Side-chain swaps in a minibinder against the flagellar secretion chaperone FliS

The binder covered a mostly helical surface of FliS from Oceanospirillaceae, where leucines, isoleucines, a valine and a tryptophan lay among polar and charged side chains. It was 64 residues long and met this surface with three helices and their adjoining loops.

Target sequence: MYKGINQYRQIDTETAVHNASPHRLIQMLFEGALKSVTAAKGAMDNGSPAQLGEHIKKAATIIAGLEEGLDKENGGELAENLERLYQHAQDTLVLAQSEKSVAKLDQVTAILLELKSGWDQVAPSAD

Starting binder sequence: SASEPVVATLPPDIREELYSVLDVIRKGVELRRRAPDDPEAGRLALELFSQIYRAQGGEPYEPQ

Folding the sequences together gives this model.
Amino acid sequence: MYKGINQYRQIDTETAVHNASPHRLIQMLFEGALKSVTAAKGAMDNGSPAQLGEHIKKAATIIAGLEEGLDKENGGELAENLERLYQHAQDTLVLAQSEKSVAKLDQVTAILLELKSGWDQVAPSAD
Amino acid sequence: SASEPVVATLPPDIREELYSVLDVIRKGVELRRRAPDDPEAGRLALELFSQIYRAQGGEPYEPQ
Repeated sequence: MYKGINQYRQIDTETAVHNASPHRLIQMLFEGALKSVTAAKGAMDNGSPAQLGEHIKKAATIIAGLEEGLDKENGGELAENLERLYQHAQDTLVLAQSEKSVAKLDQVTAILLELKSGWDQVAPSAD
Repeated sequence: SASEPVVATLPPDIREELYSVLDVIRKGVELRRRAPDDPEAGRLALELFSQIYRAQGGEPYEPQ
């Protein structure tokens, strides 16, 4: 659980991460993944294969961290469903890179946006 | 939402998984909306949010 969050603190080092609530840390992971997918879309049109690969790798690494944070032993069907969604998103990023498919990047964005929107609503107060 | 047309293009099993997760959240939000006039709805909302929080973070949901 905390291993994945700590890993992403190292990748996306910001002072706010050190003070963030557990809920806010997950929000920041969604935000980081979405930012990386957007950068990958830009790199498909205007960037090198290396730039595309770096943005895809960053997005996939963040999503893997969200997956690693899941409580598969005690999180029940929700954790299992989330695991399948994150694995699918990671697989889709690999295909998006190999096919240079903006549509597949849009599919990953849609999954992440819907999950982030839901996660934002779990908070007791607006964050 | 802006995501809705793209969500329709997801593989059906992936779309169903996504809606399964989102439906739990939506139910919790609806129950929380009722909570000022219905304390049992408030308790049920906290239970649903705790399930979601546990699944993603492994910690029980503890409201402020």

All structures and shifts in binding described here came from computation, and none from measurement. Each mutant was made from the working design, meaning the best binder up to that point, and was compared with it. Swaps were always in the binder, and residues of FliS are marked as the target's.

1. For the Ile14Glu and Gly58Tyr mutant, binding to the target probably deteriorated. Glu14, in the second helix, still lay against target His88, as the isoleucine had. Tyr58 gave a loop new contacts with target Pro22 and Ile26, while binder Gln56 lost its packing against target Tyr86. Either the new charge or the bulky ring could have been responsible.

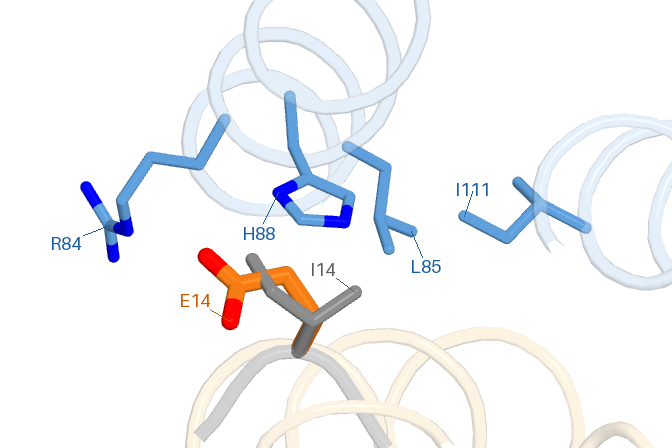
Ile14Glu, with the old side chain in gray, the new one in orange, and target Arg84, Leu85, His88 and Ile111 in blue. Dashes in these pictures mark polar contacts in a single prediction; the text goes by what most predictions agree on, which may be fewer bonds.

2. Val7Ile was tried, and binding held about steady in the model. Val7, in the first helix, only grazed target Ala110 and Glu114. The longer isoleucine rested against that glutamate, and binder Ser3 gained a hydrogen bond to it, but these additions apparently counted for little. The swap was not kept.

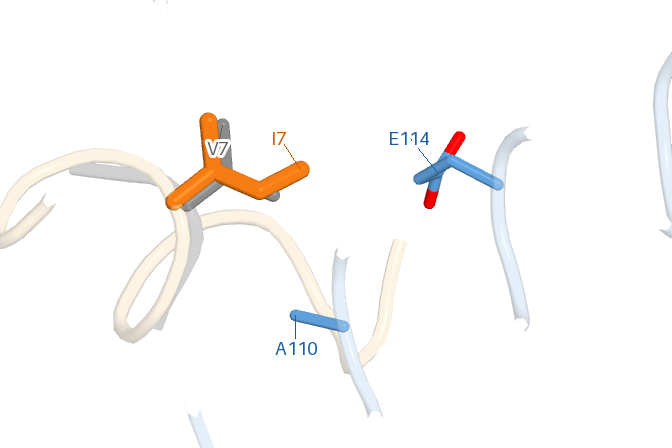
Val7Ile beside target Ala110 and Glu114.

3. For Leu10Gln with Leu18Pro, predicted binding was far lower. Loop residue Leu10 had rested on target Gln107 and Ile111, and Leu18 on target Leu85, Glu114 and Leu115. The mutant could not be placed reliably, so its contacts were unknown. Proline lacks a backbone amide hydrogen and may have disrupted the second helix, though both swaps also removed a hydrophobic leucine.

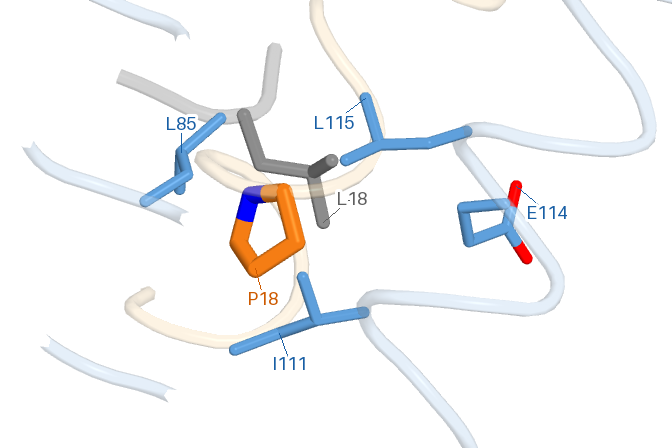
Leu18Pro, laid onto the working design's pose, near target Leu85, Ile111, Glu114 and Leu115.

4. In silico, the affinity of the Thr9Leu and Ile14Gln mutant declined sharply relative to the working design. Thr9, in the first helix, had hydrogen-bonded to target Gln107 through both backbone and side chain, whereas leucine, which has no hydroxyl, hardly reached it. Gln14 stayed against target His88. The lost bonds offered a plausible explanation, although greater polarity at position 14 may have contributed.

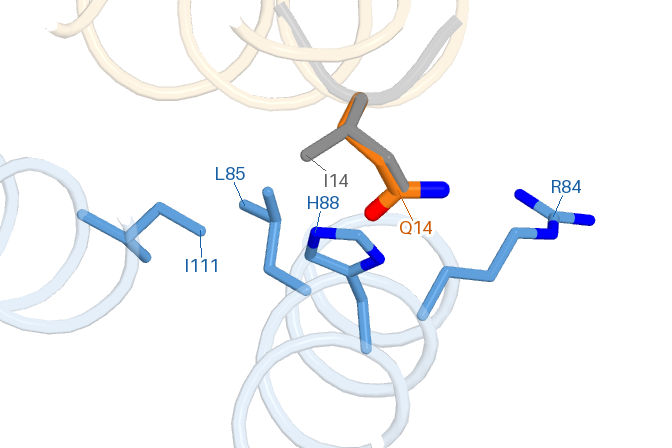
Ile14Gln among target Arg84, Leu85, His88 and Ile111.

5. Given Leu22Tyr and Gln56Ala, the binder was expected to bind far worse. In the second helix, position 22 traded contact with target Glu114 for packing at target Gly118 and a hydrogen bond to target Gln121. In the third, Gln56 had touched target Ile26, Tyr86 and Trp119 and hydrogen-bonded to that tyrosine and the target's Leu66 backbone. Alanine reached only the tryptophan and probably left a gap, though its effect was not isolated.

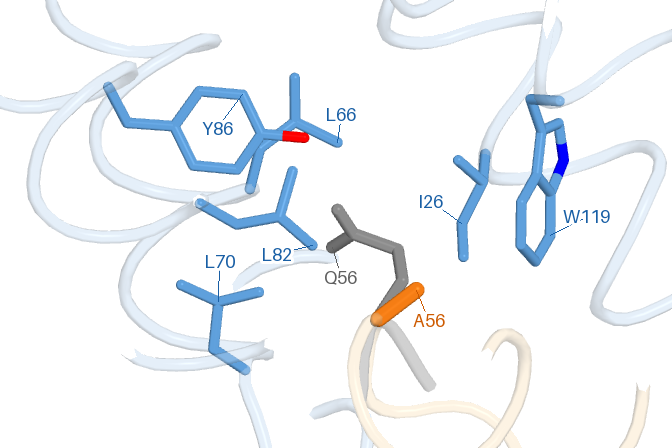
Gln56Ala with target Ile26, Leu66, Tyr86 and Trp119.

6. For the Gln56Met mutant, predicted binding improved. Methionine gave up the glutamine's hydrogen bonds, kept target Ile26 and Trp119, and added target Phe30 and Leu82. Nearby, contact with target Leu78 passed from binder Val24 to Ile52. A flexible, nonpolar side chain apparently suited this largely hydrophobic pocket better than an amide, which must shed water to be buried. This mutant became the working design.

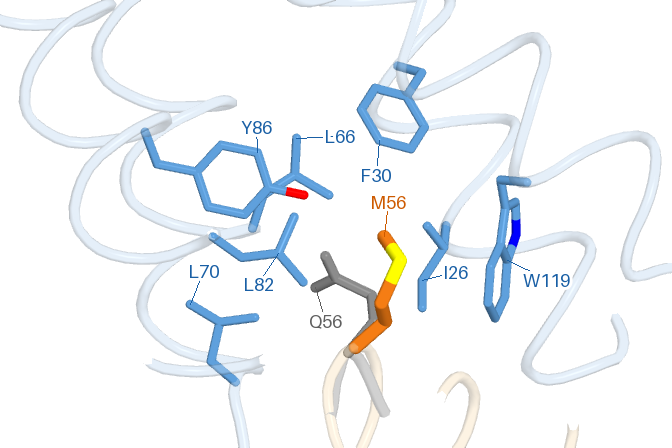
Gln56Met with target Ile26, Phe30, Leu82, Tyr86 and Trp119.

7. Tyr53Ile was tried, and modelled binding dropped. From the third helix, the tyrosine had spanned target His23, Trp119, Val122 and Pro124. Isoleucine retained only the tryptophan and valine, which suggested that hydrophobicity alone could not replace the ring's reach and breadth.

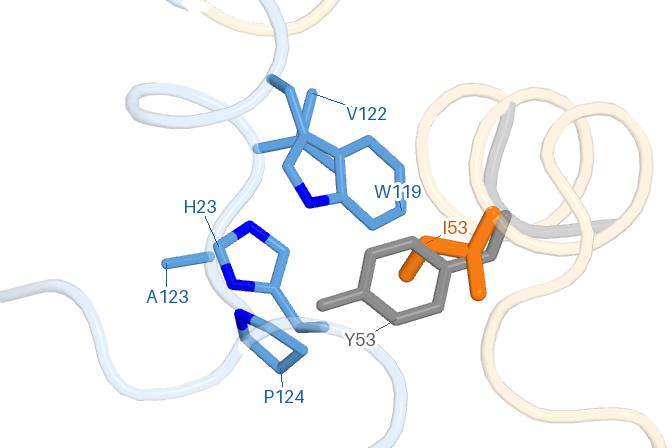
Tyr53Ile facing target His23, Trp119, Val122 and Pro124.

8. For Ser3Asn, computed binding was essentially steady. This loop position kept its contacts with target Ala110 and Glu114 and added a hydrogen bond to the glutamate. Competition from water may have left that bond little net value, and serine stayed.

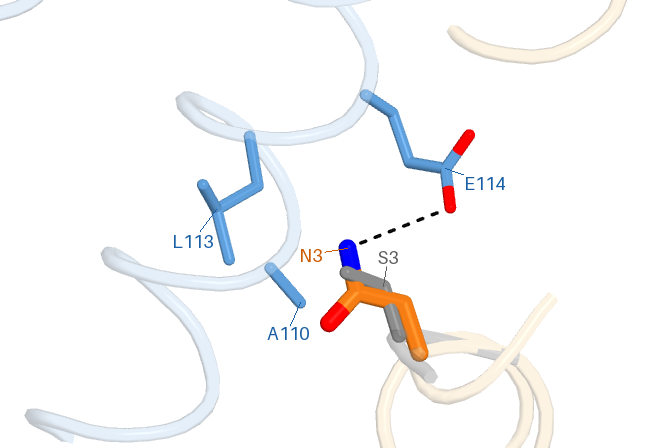
Ser3Asn near target Ala110, Leu113 and Glu114.

9. In silico, affinity with Tyr53Ile and Arg54Pro fell below that of the working design. Ile53 held only target Val122, and Pro54 lost the arginine's contact with target Asn74, merely brushing target Asp71. Binder Arg32, Ile52 and Met56 also lost contacts. Proline may have distorted the third helix, but Tyr53Ile had already been unfavorable alone.

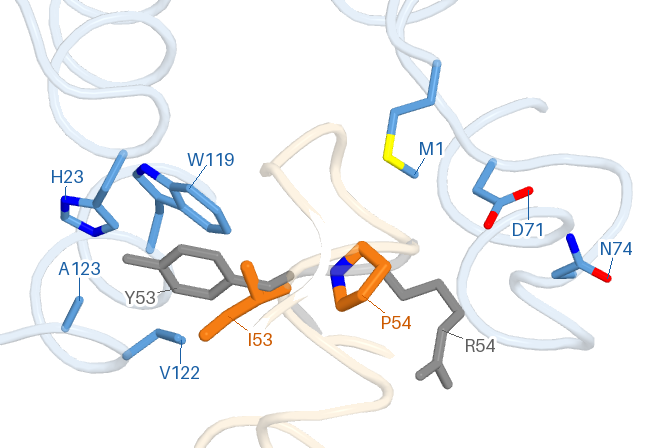
Tyr53Ile and Arg54Pro with target His23, Asp71, Asn74, Trp119 and Val122.

10. Given Leu10Ile and Arg32Tyr, the binder was predicted to bind much more weakly. Ile10 kept the leucine's partners, but binder Thr9 lost a hydrogen bond to target Gln107. In the second helix, Arg32 had bonded to the target backbone at Gln121 and Ala123, whereas tyrosine simply leaned on that alanine. New bonds from binder Tyr53 to the target backbone evidently did not compensate, and neither swap could be singled out.

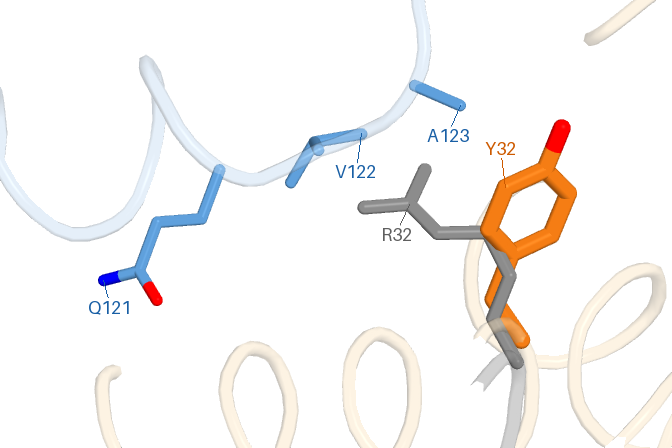
Arg32Tyr beside target Gln121, Val122 and Ala123.

11. For the Ile52Ala mutant, modelled binding deteriorated greatly. Isoleucine had projected from the third helix onto target Leu78, Trp119 and Val122, all of which alanine scarcely reached. Binder Met56 also lost target Ile26, and binder Arg32 its bond to target Ala123. Nonpolar bulk here seemed both to fill space and to steady other contacts.

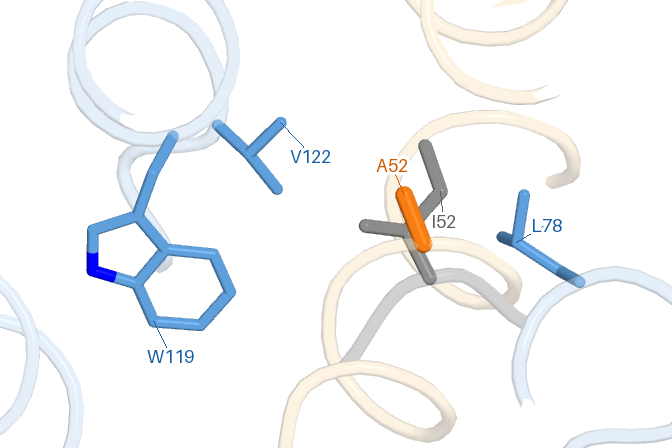
Ile52Ala with target Leu78, Trp119 and Val122.

12. Leu18Phe was tried with Tyr53Leu, and binding dropped steeply in the model. Phe18 kept the leucine's partners and added target Ile111, but binder Glu17 came away from target Leu85. Leu53 retained only target Trp119. Losing the tyrosine probably hurt again, and the larger ring at position 18 may have crowded its neighbors.

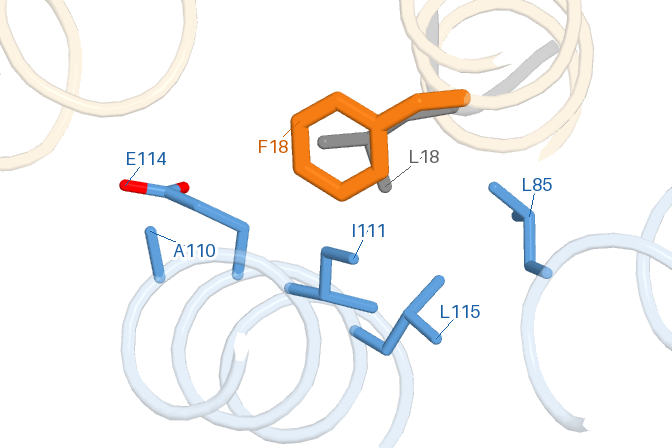
Leu18Phe against target Leu85, Ile111, Glu114 and Leu115.

13. For Val21Asn, predicted binding was much lower. Valine, midway along the second helix, had sat against target Leu78 and Leu82. Asparagine lost the latter and hydrogen-bonded to the target's Asn81 and Leu78 backbone, while binder Ser20 lost its own bond to target Asn81. The new bonds apparently could not pay for placing an amide among leucines.

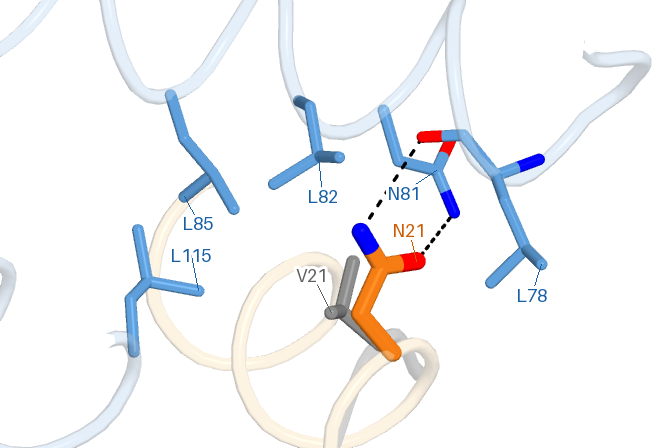
Val21Asn among target Leu78, Asn81 and Leu82.

14. In silico, Val7Ile, now made alongside Met56, left affinity on par with the working design. As before, isoleucine turned a glancing touch on target Glu114 into packing, and binder Ser3 gained a hydrogen bond there. The position seemed indifferent to the extra carbon, and valine remained.

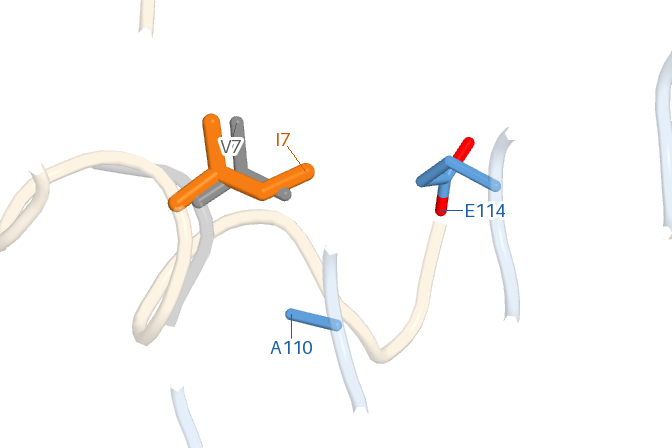
Val7Ile next to target Ala110 and Glu114.

15. Given Leu10Asn and Val21Phe, the binder was expected to bind far less well. Asn10 kept the leucine's partners and added hydrogen bonds to the target's His88 and Gln107 backbone. Phe21 held target Leu82 but exchanged target Leu78 for Leu115. Binder Ser1 and Ser3 lost contacts, hinting that the polar swap, the larger ring or both had shifted the binder's N-terminal end.

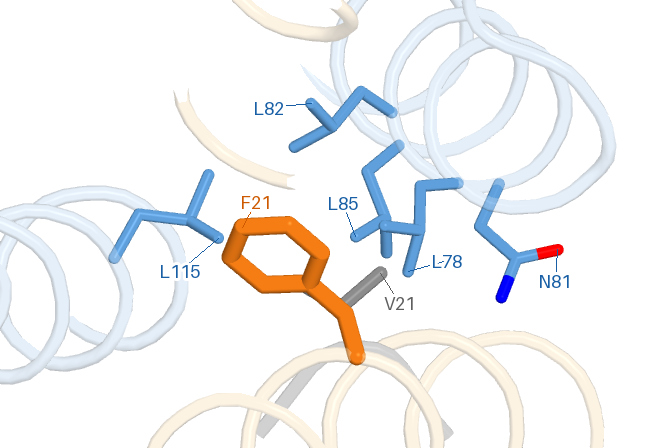
Val21Phe with target Leu78, Leu82, Leu85 and Leu115.

16. For the Glu17Leu mutant, computed binding persisted roughly unchanged. From the second helix, leucine lay against target Asn81, Arg84 and Leu85 as glutamate had, but could not form its salt bridge to the arginine. The bridge therefore looked dispensable, or replaceable by nonpolar packing. The swap was not carried forward.

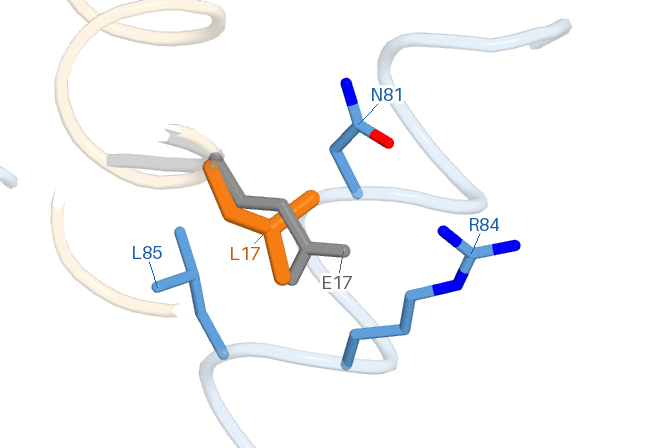
Glu17Leu beside target Asn81, Arg84 and Leu85.

17. Leu18Met and Tyr53Glu were tried together, and predicted binding fell. Met18 gained target Ile111 but lost target Leu115. Glu53 gave up target His23 and Pro124 and set a carboxylate against target Trp119 and Val122, probably a poor match for those nonpolar groups. The share owed to each swap remained unresolved.

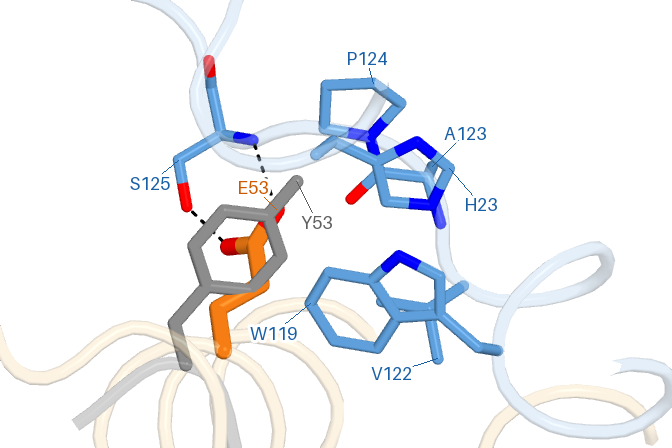
Tyr53Glu near target His23, Trp119, Val122 and Pro124.

18. For Leu10Gln with Leu22Phe, modelled binding was far lower. The leucines had contacted target Gln107, Ile111 and Glu114, but no trustworthy arrangement emerged for the mutant, so contacts could not explain the result. Both mutants carrying Leu10Gln behaved this way, which cast suspicion on that swap without isolating it.

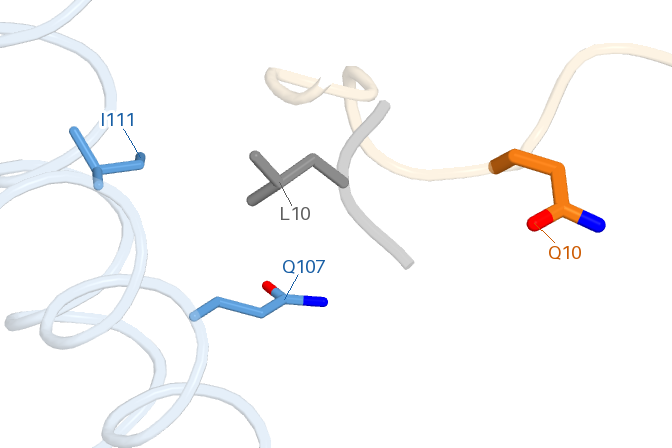
Leu10Gln, laid onto the working design's pose, beside target Gln107 and Ile111.

19. In silico, the affinity of the Glu17Ala and Gly58Ala mutant improved over the working design. Ala17 kept target Asn81 and Leu85 but lost target Arg84, which binder Ile14 now contacted. Gly58 had only skimmed target Gly69 and Asp71, whereas Ala58 settled against target Pro22 and Trp119, and binder Gly57 gained a backbone hydrogen bond with target Ile5. Some contacts lapsed, including binder Ile52 with target Leu78. The added methyl in the loop and alanine's preference for helices at position 17 could each have helped. Both swaps were kept.

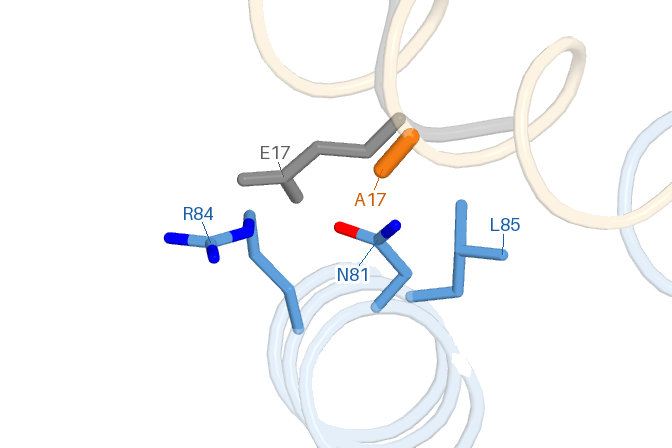
Glu17Ala with target Asn81, Arg84 and Leu85.

The best design overall carried Glu17Ala, Gln56Met and Gly58Ala. It was predicted to bind far better than the starting binder, and its interface was modelled with confidence.

Final binder sequence: SASEPVVATLPPDIREALYSVLDVIRKGVELRRRAPDDPEAGRLALELFSQIYRAMGAEPYEPQ

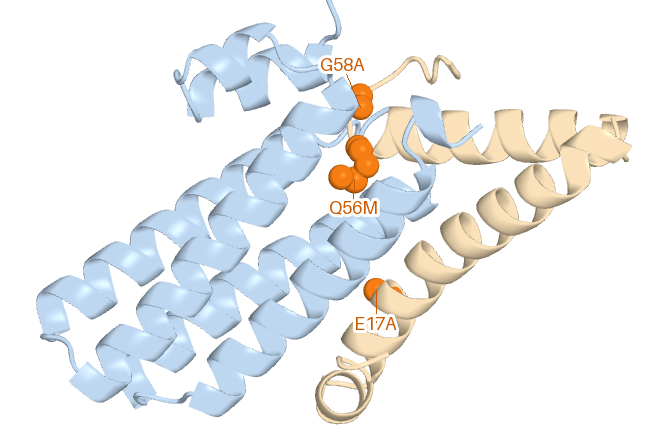
The whole final complex, with the target in pale blue, the binder in pale orange, and the side chains from Glu17Ala, Gln56Met and Gly58Ala as orange spheres.

The predictions favored a binder that met this target's hydrophobic surface with well-fitted side chains. Single swaps gave the firmest guidance: a long, nonpolar methionine at binder position 56, the bulk of isoleucine at 52 and a broad tyrosine ring at 53, all around target Trp119, together with a compact, nonpolar valine at 21 against target Leu78 and Leu82. Paired swaps argued less directly for keeping binder Leu10, Ile14, Leu18 and Leu22, for preserving the hydrogen bonds of binder Thr9 and Arg32, and for alanine at 17 and 58 together.

The predictions disfavored shrinking or adding polarity to the central hydrophobic residues, and mutants that included a helical proline or a new aromatic ring also fared worse. Extra contacts with target Glu114 brought no clear gain, and the salt bridge to target Arg84 was not required.